# Substitutions in a minibinder for the Rfc1 BRCT domain

The target is the BRCT domain of replication factor C subunit 1 from Saccharomyces cerevisiae.

Target sequence: GKPNCLLGLTIVFTGVLPTLERGASEALAKRYGARVTKSISSKTSVVVLGDEAGPKKLEKIKQLKIKAIDEEGFKQLIAGMPAEGGDGEAA

Starting binder: SLMEKAWEEFLKLSPEEKRRFFKIALKMVKELNPEESPENIINFIKIVEEGVNKGLSAKEVREKLMALNDDFYVAIFVDAVRVLLRLLQ

Co-folded model of the target and the binder:
């Protein structure tokens, strides 16, 4: 992924992702510039939603209308697929 | 579910392997939530041990862990089992 491609984003992880452990996913997000928080707030840009998500976090996602993506969406976000400035373009 | 698979695998672990699981899990708790209370950590251990000793289902253990701190300890449990299994290969 492009350096700092997640700069300016605040990300919350919830539940269990199919392949990435929570610590690995948080470290990856931070490596690309994201701020990772434990709680969902109005400042949260996106939630990476896995299986077994907690009811309190699910309620907050709905109340605050926070964008939720799955593990594949998170990987694509880092790979630059959703944005025009991906690594392939820079190469 | 991922919790069901992780619980099934955990039950197969030897006492030594279960001890290694807890070392891994507690390290994850400290790294992911340094502010976590000692009481919650103790209760996480008690819930898992109760599950083994009383033959609780994955669903029952999941519900107890969810009541402790939302999805946090469910995620810790599943992740620590997956890490340990990778190390044992």
């Amino acid at each position: 992924g492009k350096p700092n491609c997640l700069l300016g984003l605040t990300i919350v992880f919830t539940g269990v992702l199919p392949t990435l452990e929570r610590g690995a996913s948080e470290a990856l997000a931070k490596r690309y510039g994201a701020r990772v928080t434990k709680s969902i707030s109005s400042k949260t840009s996106v939630v990476v939603l896995g299986d077994e998500a907690g009811p309190k976090k699910l309620e907050k996602i709905k109340q605050l209308k926070i964008k939720a993506i799955d593990e594949e969406g998170f990987k694509q976000l880092i790979a630059g697929m959703p944005a025009e400035g991906g690594d392939g373009e820079a190469a | 579910s991922l919790m069901e698979k992780a619980w099934e695998e955990f039950l197969k672990l030897s006492p030594e392997e279960k001890r290694r699981f807890f070392k891994i899990a507690l390290k994850m708790v400290k790294e992911l939530n340094p502010e976590e209370s000692p009481e919650n950590i103790i209760n996480f251990i008690k819930i898992v041990e109760e599950g083994v000793n009383k033959g609780l289902s994955a669903k029952e253990v999941r519900e107890k862990l969810m009541a402790l701190n939302d999805d946090f300890y469910v995620a810790i449990f599943v992740d620590a089992v997956r890490v340990l299994l990778r190390l044992l290969q």

All structures and binding outcomes here are computational predictions, and none has been measured.

## Step 1: L2M/M3F/V74T

Binder Leu2 rests against target Val16, while binder Met3 and Val74 touch target Glu52. With L2M/M3F/V74T, predicted affinity decreases, and the starting design remains the running best. Met2 reaches further, to target Leu17, Pro18 and Asp51, but Phe3 only grazes Glu52 and Thr74 leaves it. The lost packing may outweigh the gain.

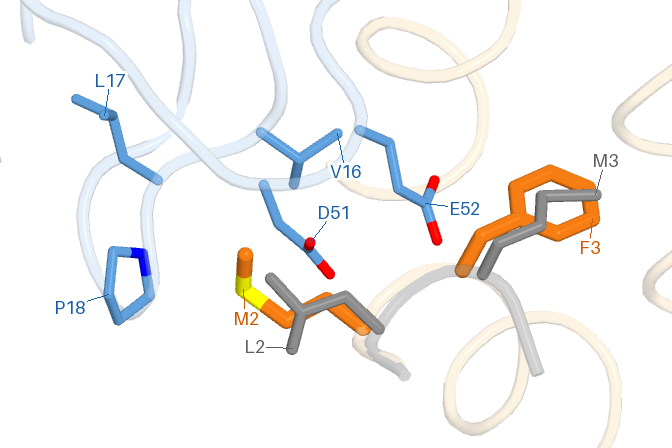
L2M/M3F near target Val16, Pro18 and Glu52, with old side chains gray, new ones orange and target residues blue. Here and below, any dashes link polar atoms that lie close in one sampled model; some don't hold up in repeat predictions, and the text doesn't count them.

## Step 2: V74I/R82Q

V74I enlarges a side chain touching target Glu52, and R82Q replaces an arginine that hydrogen-bonds to the backbone of target Leu17 and Pro18. Predicted affinity is lower than for the running best. The binder cannot be placed reliably, so its new contacts are unknown. Glutamine may be too short to reach that backbone.

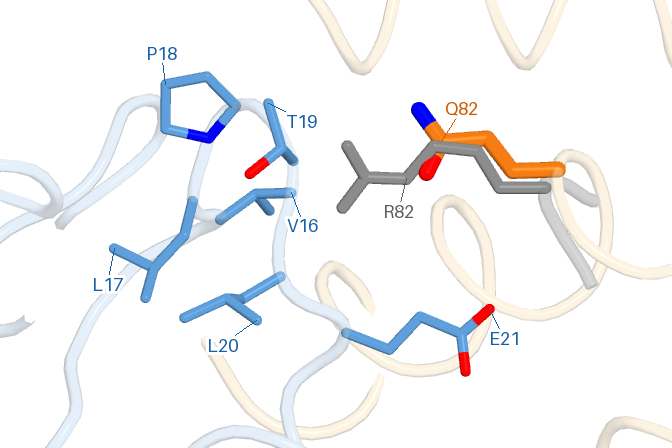
R82Q beside the target loop from Val16 to Glu21.

## Step 3: L32I/N33A/V48I

Binder Leu32 touches target Arg22 and hydrogen-bonds through its backbone to target Lys38. Binder Asn33 also touches Lys38, while Val48 has no lasting target contact. L32I/N33A/V48I is predicted to be deleterious. Ile32 keeps Arg22 but loses the hydrogen bond, and binder Glu36 gains a salt bridge to Lys38. Losses elsewhere may matter more: binder Met3 and Val74 leave target Glu52, and binder Asp79 releases the Arg22 backbone.

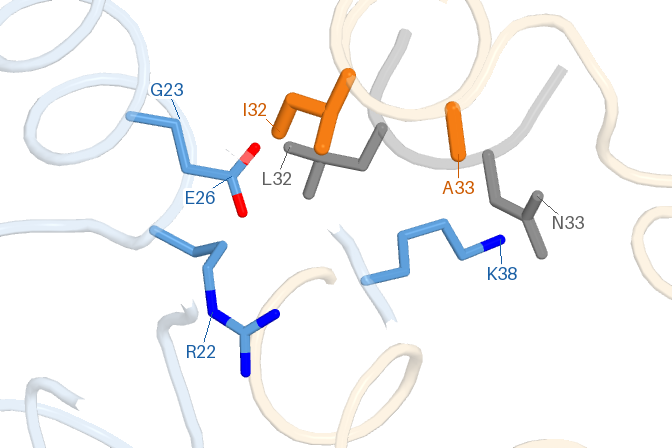
L32I/N33A near target Arg22, Gly23 and Lys38.

## Step 4: L2V/M3Y/D70W

Binder Leu2 and Met3 touch target Val16 and Glu52, respectively. Binder Asp70 lies against target Gly54 and hydrogen-bonds to the backbone of target Lys56. Predicted affinity is far lower with L2V/M3Y/D70W, and no dependable binding geometry emerges. Aspartate suits the exposed amides where a target helix begins, so tryptophan is a plausible cause, though the other substitutions may contribute.

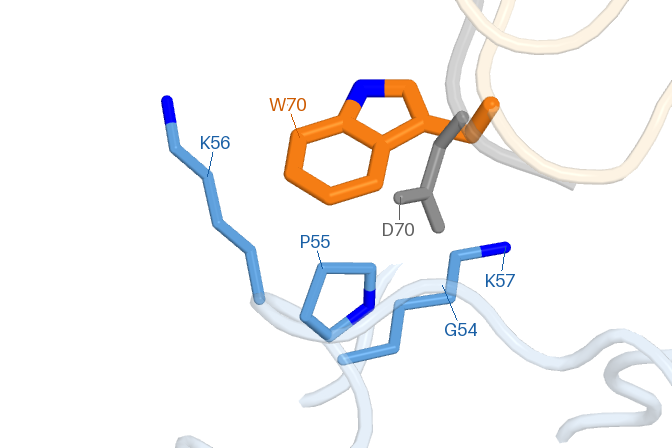
D70W beside target Gly54 through Lys57.

## Step 5: D70K/D79N

D70K reverses the charge beside the backbone of target Lys56. D79N neutralizes a residue that touches target Glu21 and hydrogen-bonds to the backbone of target Arg22. Predicted affinity decreases sharply, and the binder's placement is uncertain. Both aspartates sit where target helices begin, suggesting that these sites favor negatively charged hydrogen-bond acceptors.

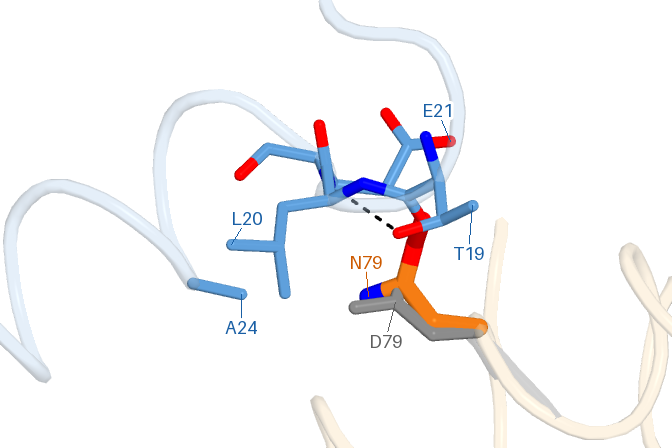
D79N near target Thr19, Leu20 and Glu21, with the old binder superimposed on the new pose.

## Step 6: V48L/R82Q

V48L alters a binder position off the interface, while R82Q replaces the partner of target Leu17 and Pro18. The pair is predicted to be deleterious, and the model settles on no reliable complex. Sharing R82Q with step 2, it points toward a need for arginine's reach and hydrogen-bond donors.

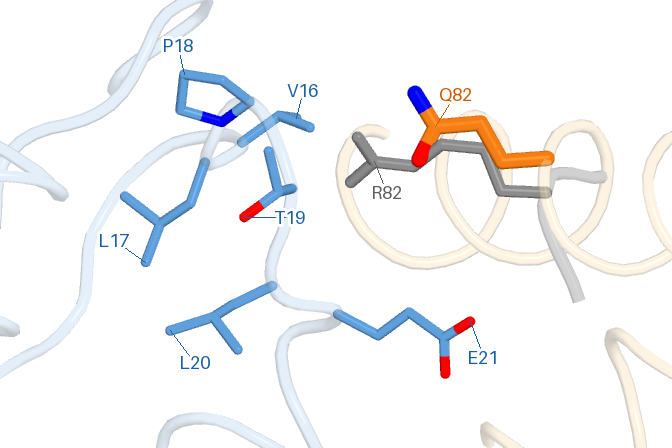
R82Q facing target Leu17, Pro18 and their loop neighbors.

## Step 7: L32G/N33A/R82Q

L32G/N33A trims the binder residues touching target Arg22 and Lys38, and R82Q shortens the one bonded to target Leu17 and Pro18. Predicted affinity is much lower than for the running best. The new contacts cannot be trusted, but weakening separate patches at once could explain the size of the drop.

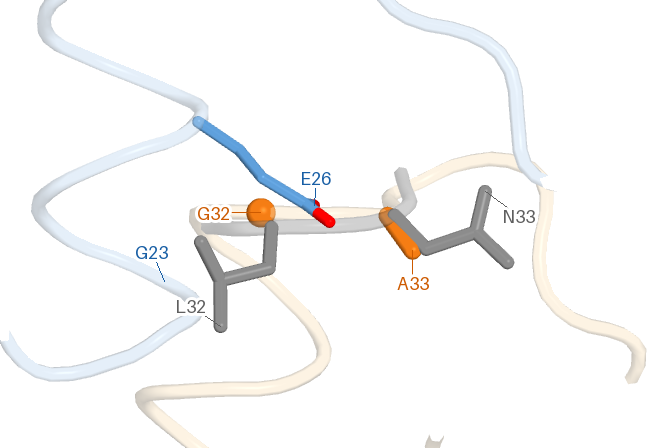
L32G/N33A near target Gly23 and Glu26, with the old binder overlaid on the new pose.

## Step 8: S1R/L2Y/R86Y

In the binder, Ser1 hydrogen-bonds to target Glu52, Leu2 touches target Val16, and Arg86 forms a salt bridge with target Glu21. S1R/L2Y/R86Y lowers predicted affinity. Tyr2 adds target Pro18 and Asp51, but Arg1 only brushes Glu52 and Tyr86 disengages. Glu21 is left without its positive partner and close to binder Asp79, a probably repulsive arrangement.

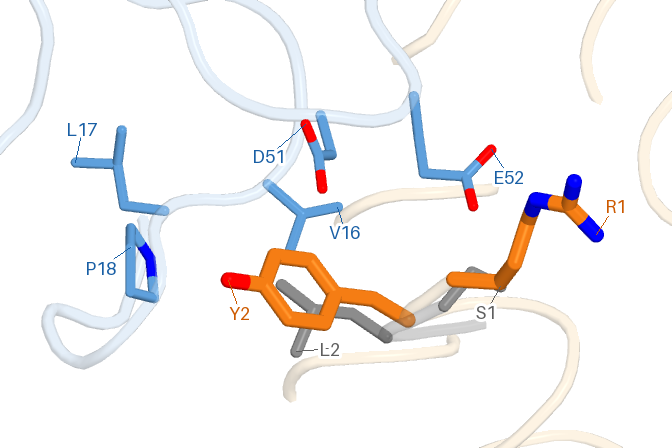
S1R/L2Y near target Val16, Pro18, Asp51 and Glu52.

## Step 9: K18R/K23E/A75E

Binder Lys18 and Lys23 make no persistent target contact, and Ala75 only skims target Gly15, Val16 and Arg22. Predicted affinity decreases with K18R/K23E/A75E, so the starting design still stands. Glu75 hydrogen-bonds to the Gly15 backbone and forms a salt bridge with Arg22, while binder Leu32 loses its packing on Arg22. The new bonds may not repay the cost of stripping water from a carboxylate.

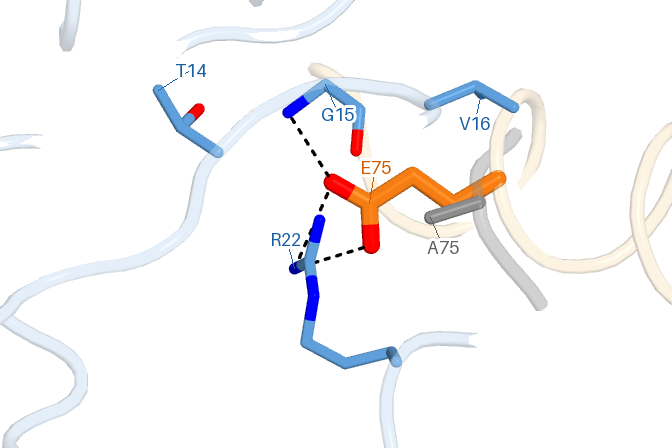
A75E among target Thr14, Gly15, Val16 and Arg22.

## Step 10: A75M/V83I

A75M enlarges the same lightly engaged alanine, and V83I extends a side chain touching target Glu21. Predicted affinity is far higher, and this design becomes the running best. Met75 lies against target Arg22, and Ile83 stays on Glu21. Binder Asp71 gives up target Thr14 and Arg22 but gains a hydrogen bond to the backbone of target Gly54. Fuller nonpolar packing along the stems of charged side chains may explain the gain, although neither substitution is tested alone.

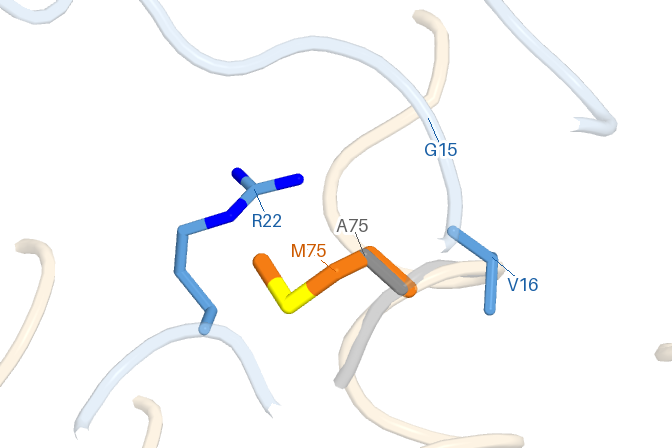
A75M beside target Gly15, Val16 and Arg22.

## Step 11: E9R/L65F/M66F

Binder Met66 now touches target Gly54 and Pro55, whereas binder Glu9 and Leu65 have no stable target partner. Predicted affinity increases with E9R/L65F/M66F, and all three are carried forward. Phe66 keeps the same partners. An aromatic ring may fit well over glycine and proline, though indirect effects of the other substitutions remain possible.

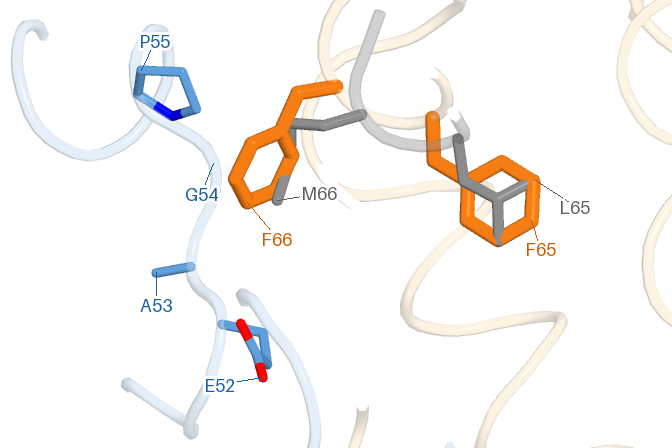
L65F/M66F near target Glu52 through Pro55.

## Step 12: K23E/P34E/E35K

K23E/P34E/E35K redistributes charge on the binder's second helix and the following loop, at residues that do not steadily engage the target. The combination is predicted to be neutral and is not retained. The new side chains likewise find no target partner.

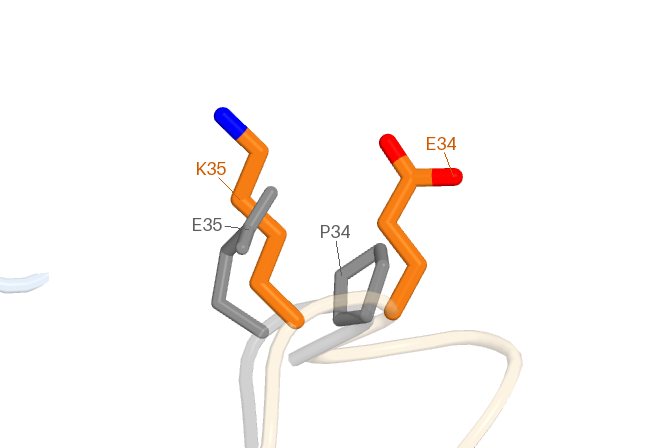
P34E/E35K, with no target residue close enough to draw.

## Step 13: L2F/M28K/F66M

In the running best, Leu2 touches target Val16 and Asp51, Met28 has no regular contact, and Phe66 covers target Gly54 and Pro55. Predicted affinity is lower with L2F/M28K/F66M. Phe2 adds target Pro18, Lys28 grazes target Gly23, and Met66 adds target Glu52. However, binder Arg82 loses its hydrogen bond to Pro18, and binder Met3 its backbone bond to Glu52. Removing the ring at position 66 may contribute, consistent with step 11.

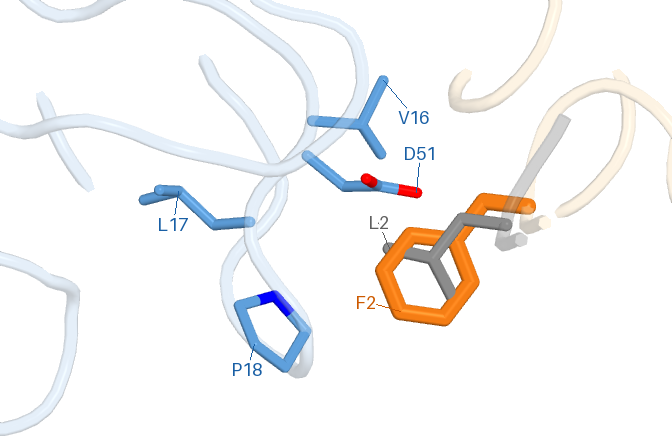
L2F near target Val16, Pro18 and Asp51.

## Step 14: E35K/A67K

E35K/A67K places lysines at binder positions lacking steady target contact. Predicted affinity is essentially unchanged, and the running best stays. Neither lysine engages the target, so the added charge appears to matter little.

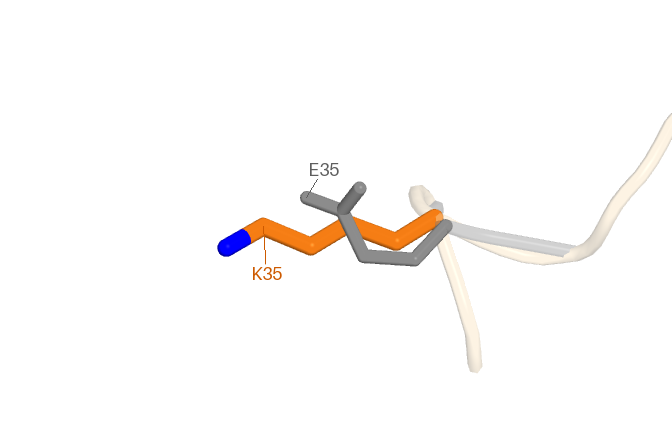
E35K, with no target residue in drawing range.

## Step 15: K18R/E35K

Binder Lys18 and Glu35 both lie outside the contact surface. K18R/E35K is predicted to be neutral and is set aside. Both replacements remain unengaged. Together with step 12, this suggests that A75E, more than K18R or K23E, accounts for the decrease in step 9.

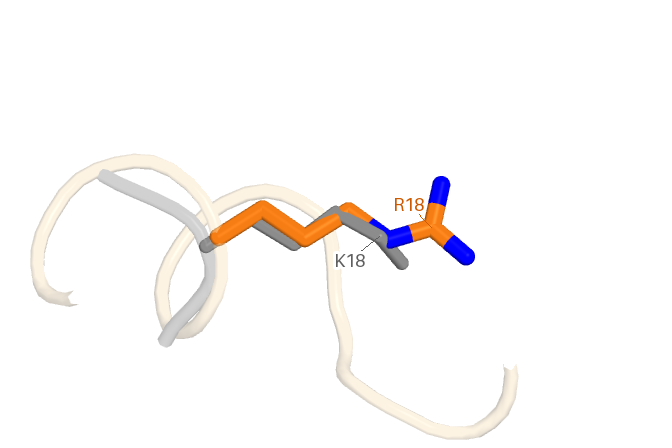
K18R, with no target residue near enough to show.

## Step 16: P34E/E63D/A67K

Binder Pro34 sits in a loop, and Glu63 and Ala67 in the fourth helix, all without sustained target contact. Predicted affinity is slightly higher with P34E/E63D/A67K, which joins the running best. The new residues also stay off the target. At target Glu52, binder Arg62 gains packing while binder Met3 loses a backbone hydrogen bond. These contacts do not clearly explain the small gain.

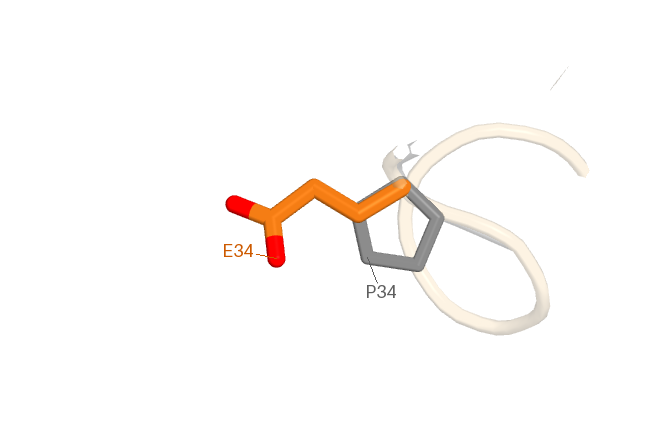
P34E, with no target residue close enough to appear.

## Step 17: F66M/M75E/A80G

Binder Phe66 covers target Gly54 and Pro55, binder Met75 touches target Arg22, and binder Ala80 has no steady partner. F66M/M75E/A80G is predicted to be strongly deleterious. Met66 shifts to target Glu52, which loses its contacts with binder Ser1 and Met3. Glu75 bonds to target Gly15 and Arg22, as in step 9. Burying charge, losing aromatic packing and loosening a helix with glycine could all contribute.

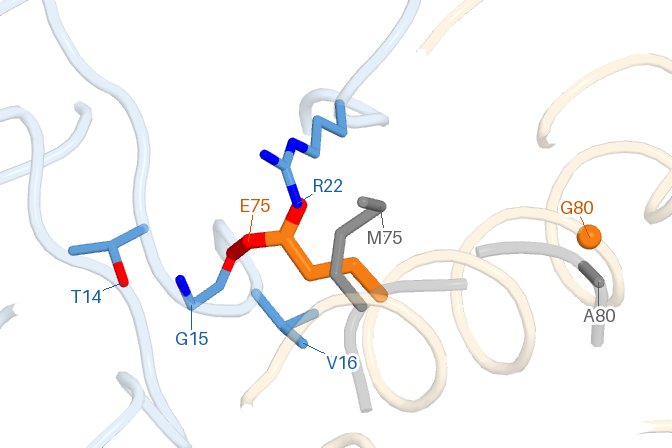
M75E/A80G near target Gly15, Val16 and Arg22.

## Step 18: L2F/M3F/K12S

In the binder, Leu2 touches target Val16 and Asp51, Met3 touches target Glu52, and Lys12 is unengaged. Predicted affinity barely changes with L2F/M3F/K12S, so the running best is kept. Phe2 adds target Pro18, but Phe3 only skims Glu52 and binder Val74 leaves it. The gains and losses may cancel.

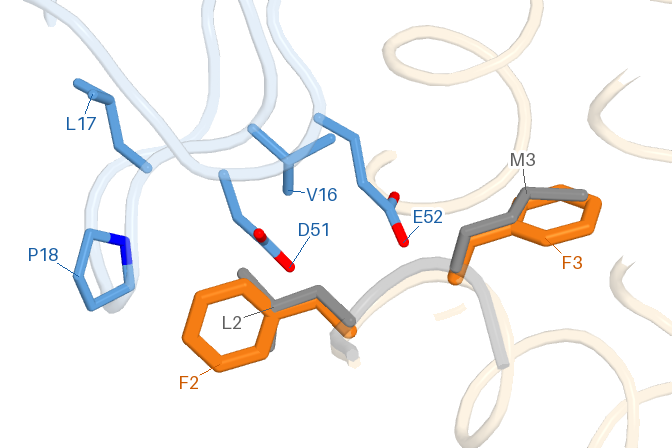
L2F/M3F near target Val16, Pro18, Asp51 and Glu52.

## What the predictions favor

The best design comes from step 16. It carries E9R/P34E/E63D/L65F/M66F/A67K/A75M/V83I, has a confidently modelled interface, and has far higher predicted affinity than the start.

Final binder: SLMEKAWERFLKLSPEEKRRFFKIALKMVKELNEEESPENIINFIKIVEEGVNKGLSAKEVRDKFFKLNDDFYVMIFVDAVRILLRLLQ

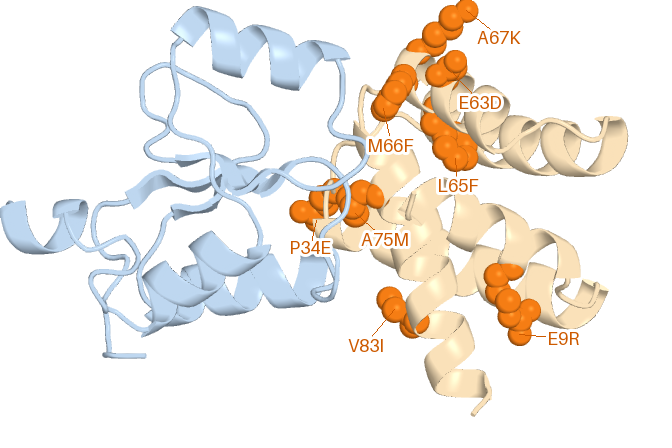
The final complex, with the target pale blue, the binder pale orange and side chains that differ from the start as orange spheres.

The predictions favor polar side chains that grip the target's backbone. Binder Asp70 and Asp79 meet the starts of target helices, binder Asp71 bonds to target Gly15 and Gly54, and binder Arg82 reaches target Leu17 and Pro18. Salt bridges join binder Arg62, Asp71 and Arg86 to target Glu52, Lys57 and Glu21, respectively.

Around these anchors they favor nonpolar binder residues: Met75 on target Arg22, Ile83 on target Glu21, and Phe66 over target Gly54 and Pro55, although each was introduced alongside other substitutions. Binder Leu2, Met3, Val74 and Val78 cover target Val16 and Glu52.

The predictions disfavor designs that replace binder Asp70, Asp79, Arg82 or Arg86, or that put glutamate at position 75, despite its salt bridge. Charge changes away from the interface have little predicted effect.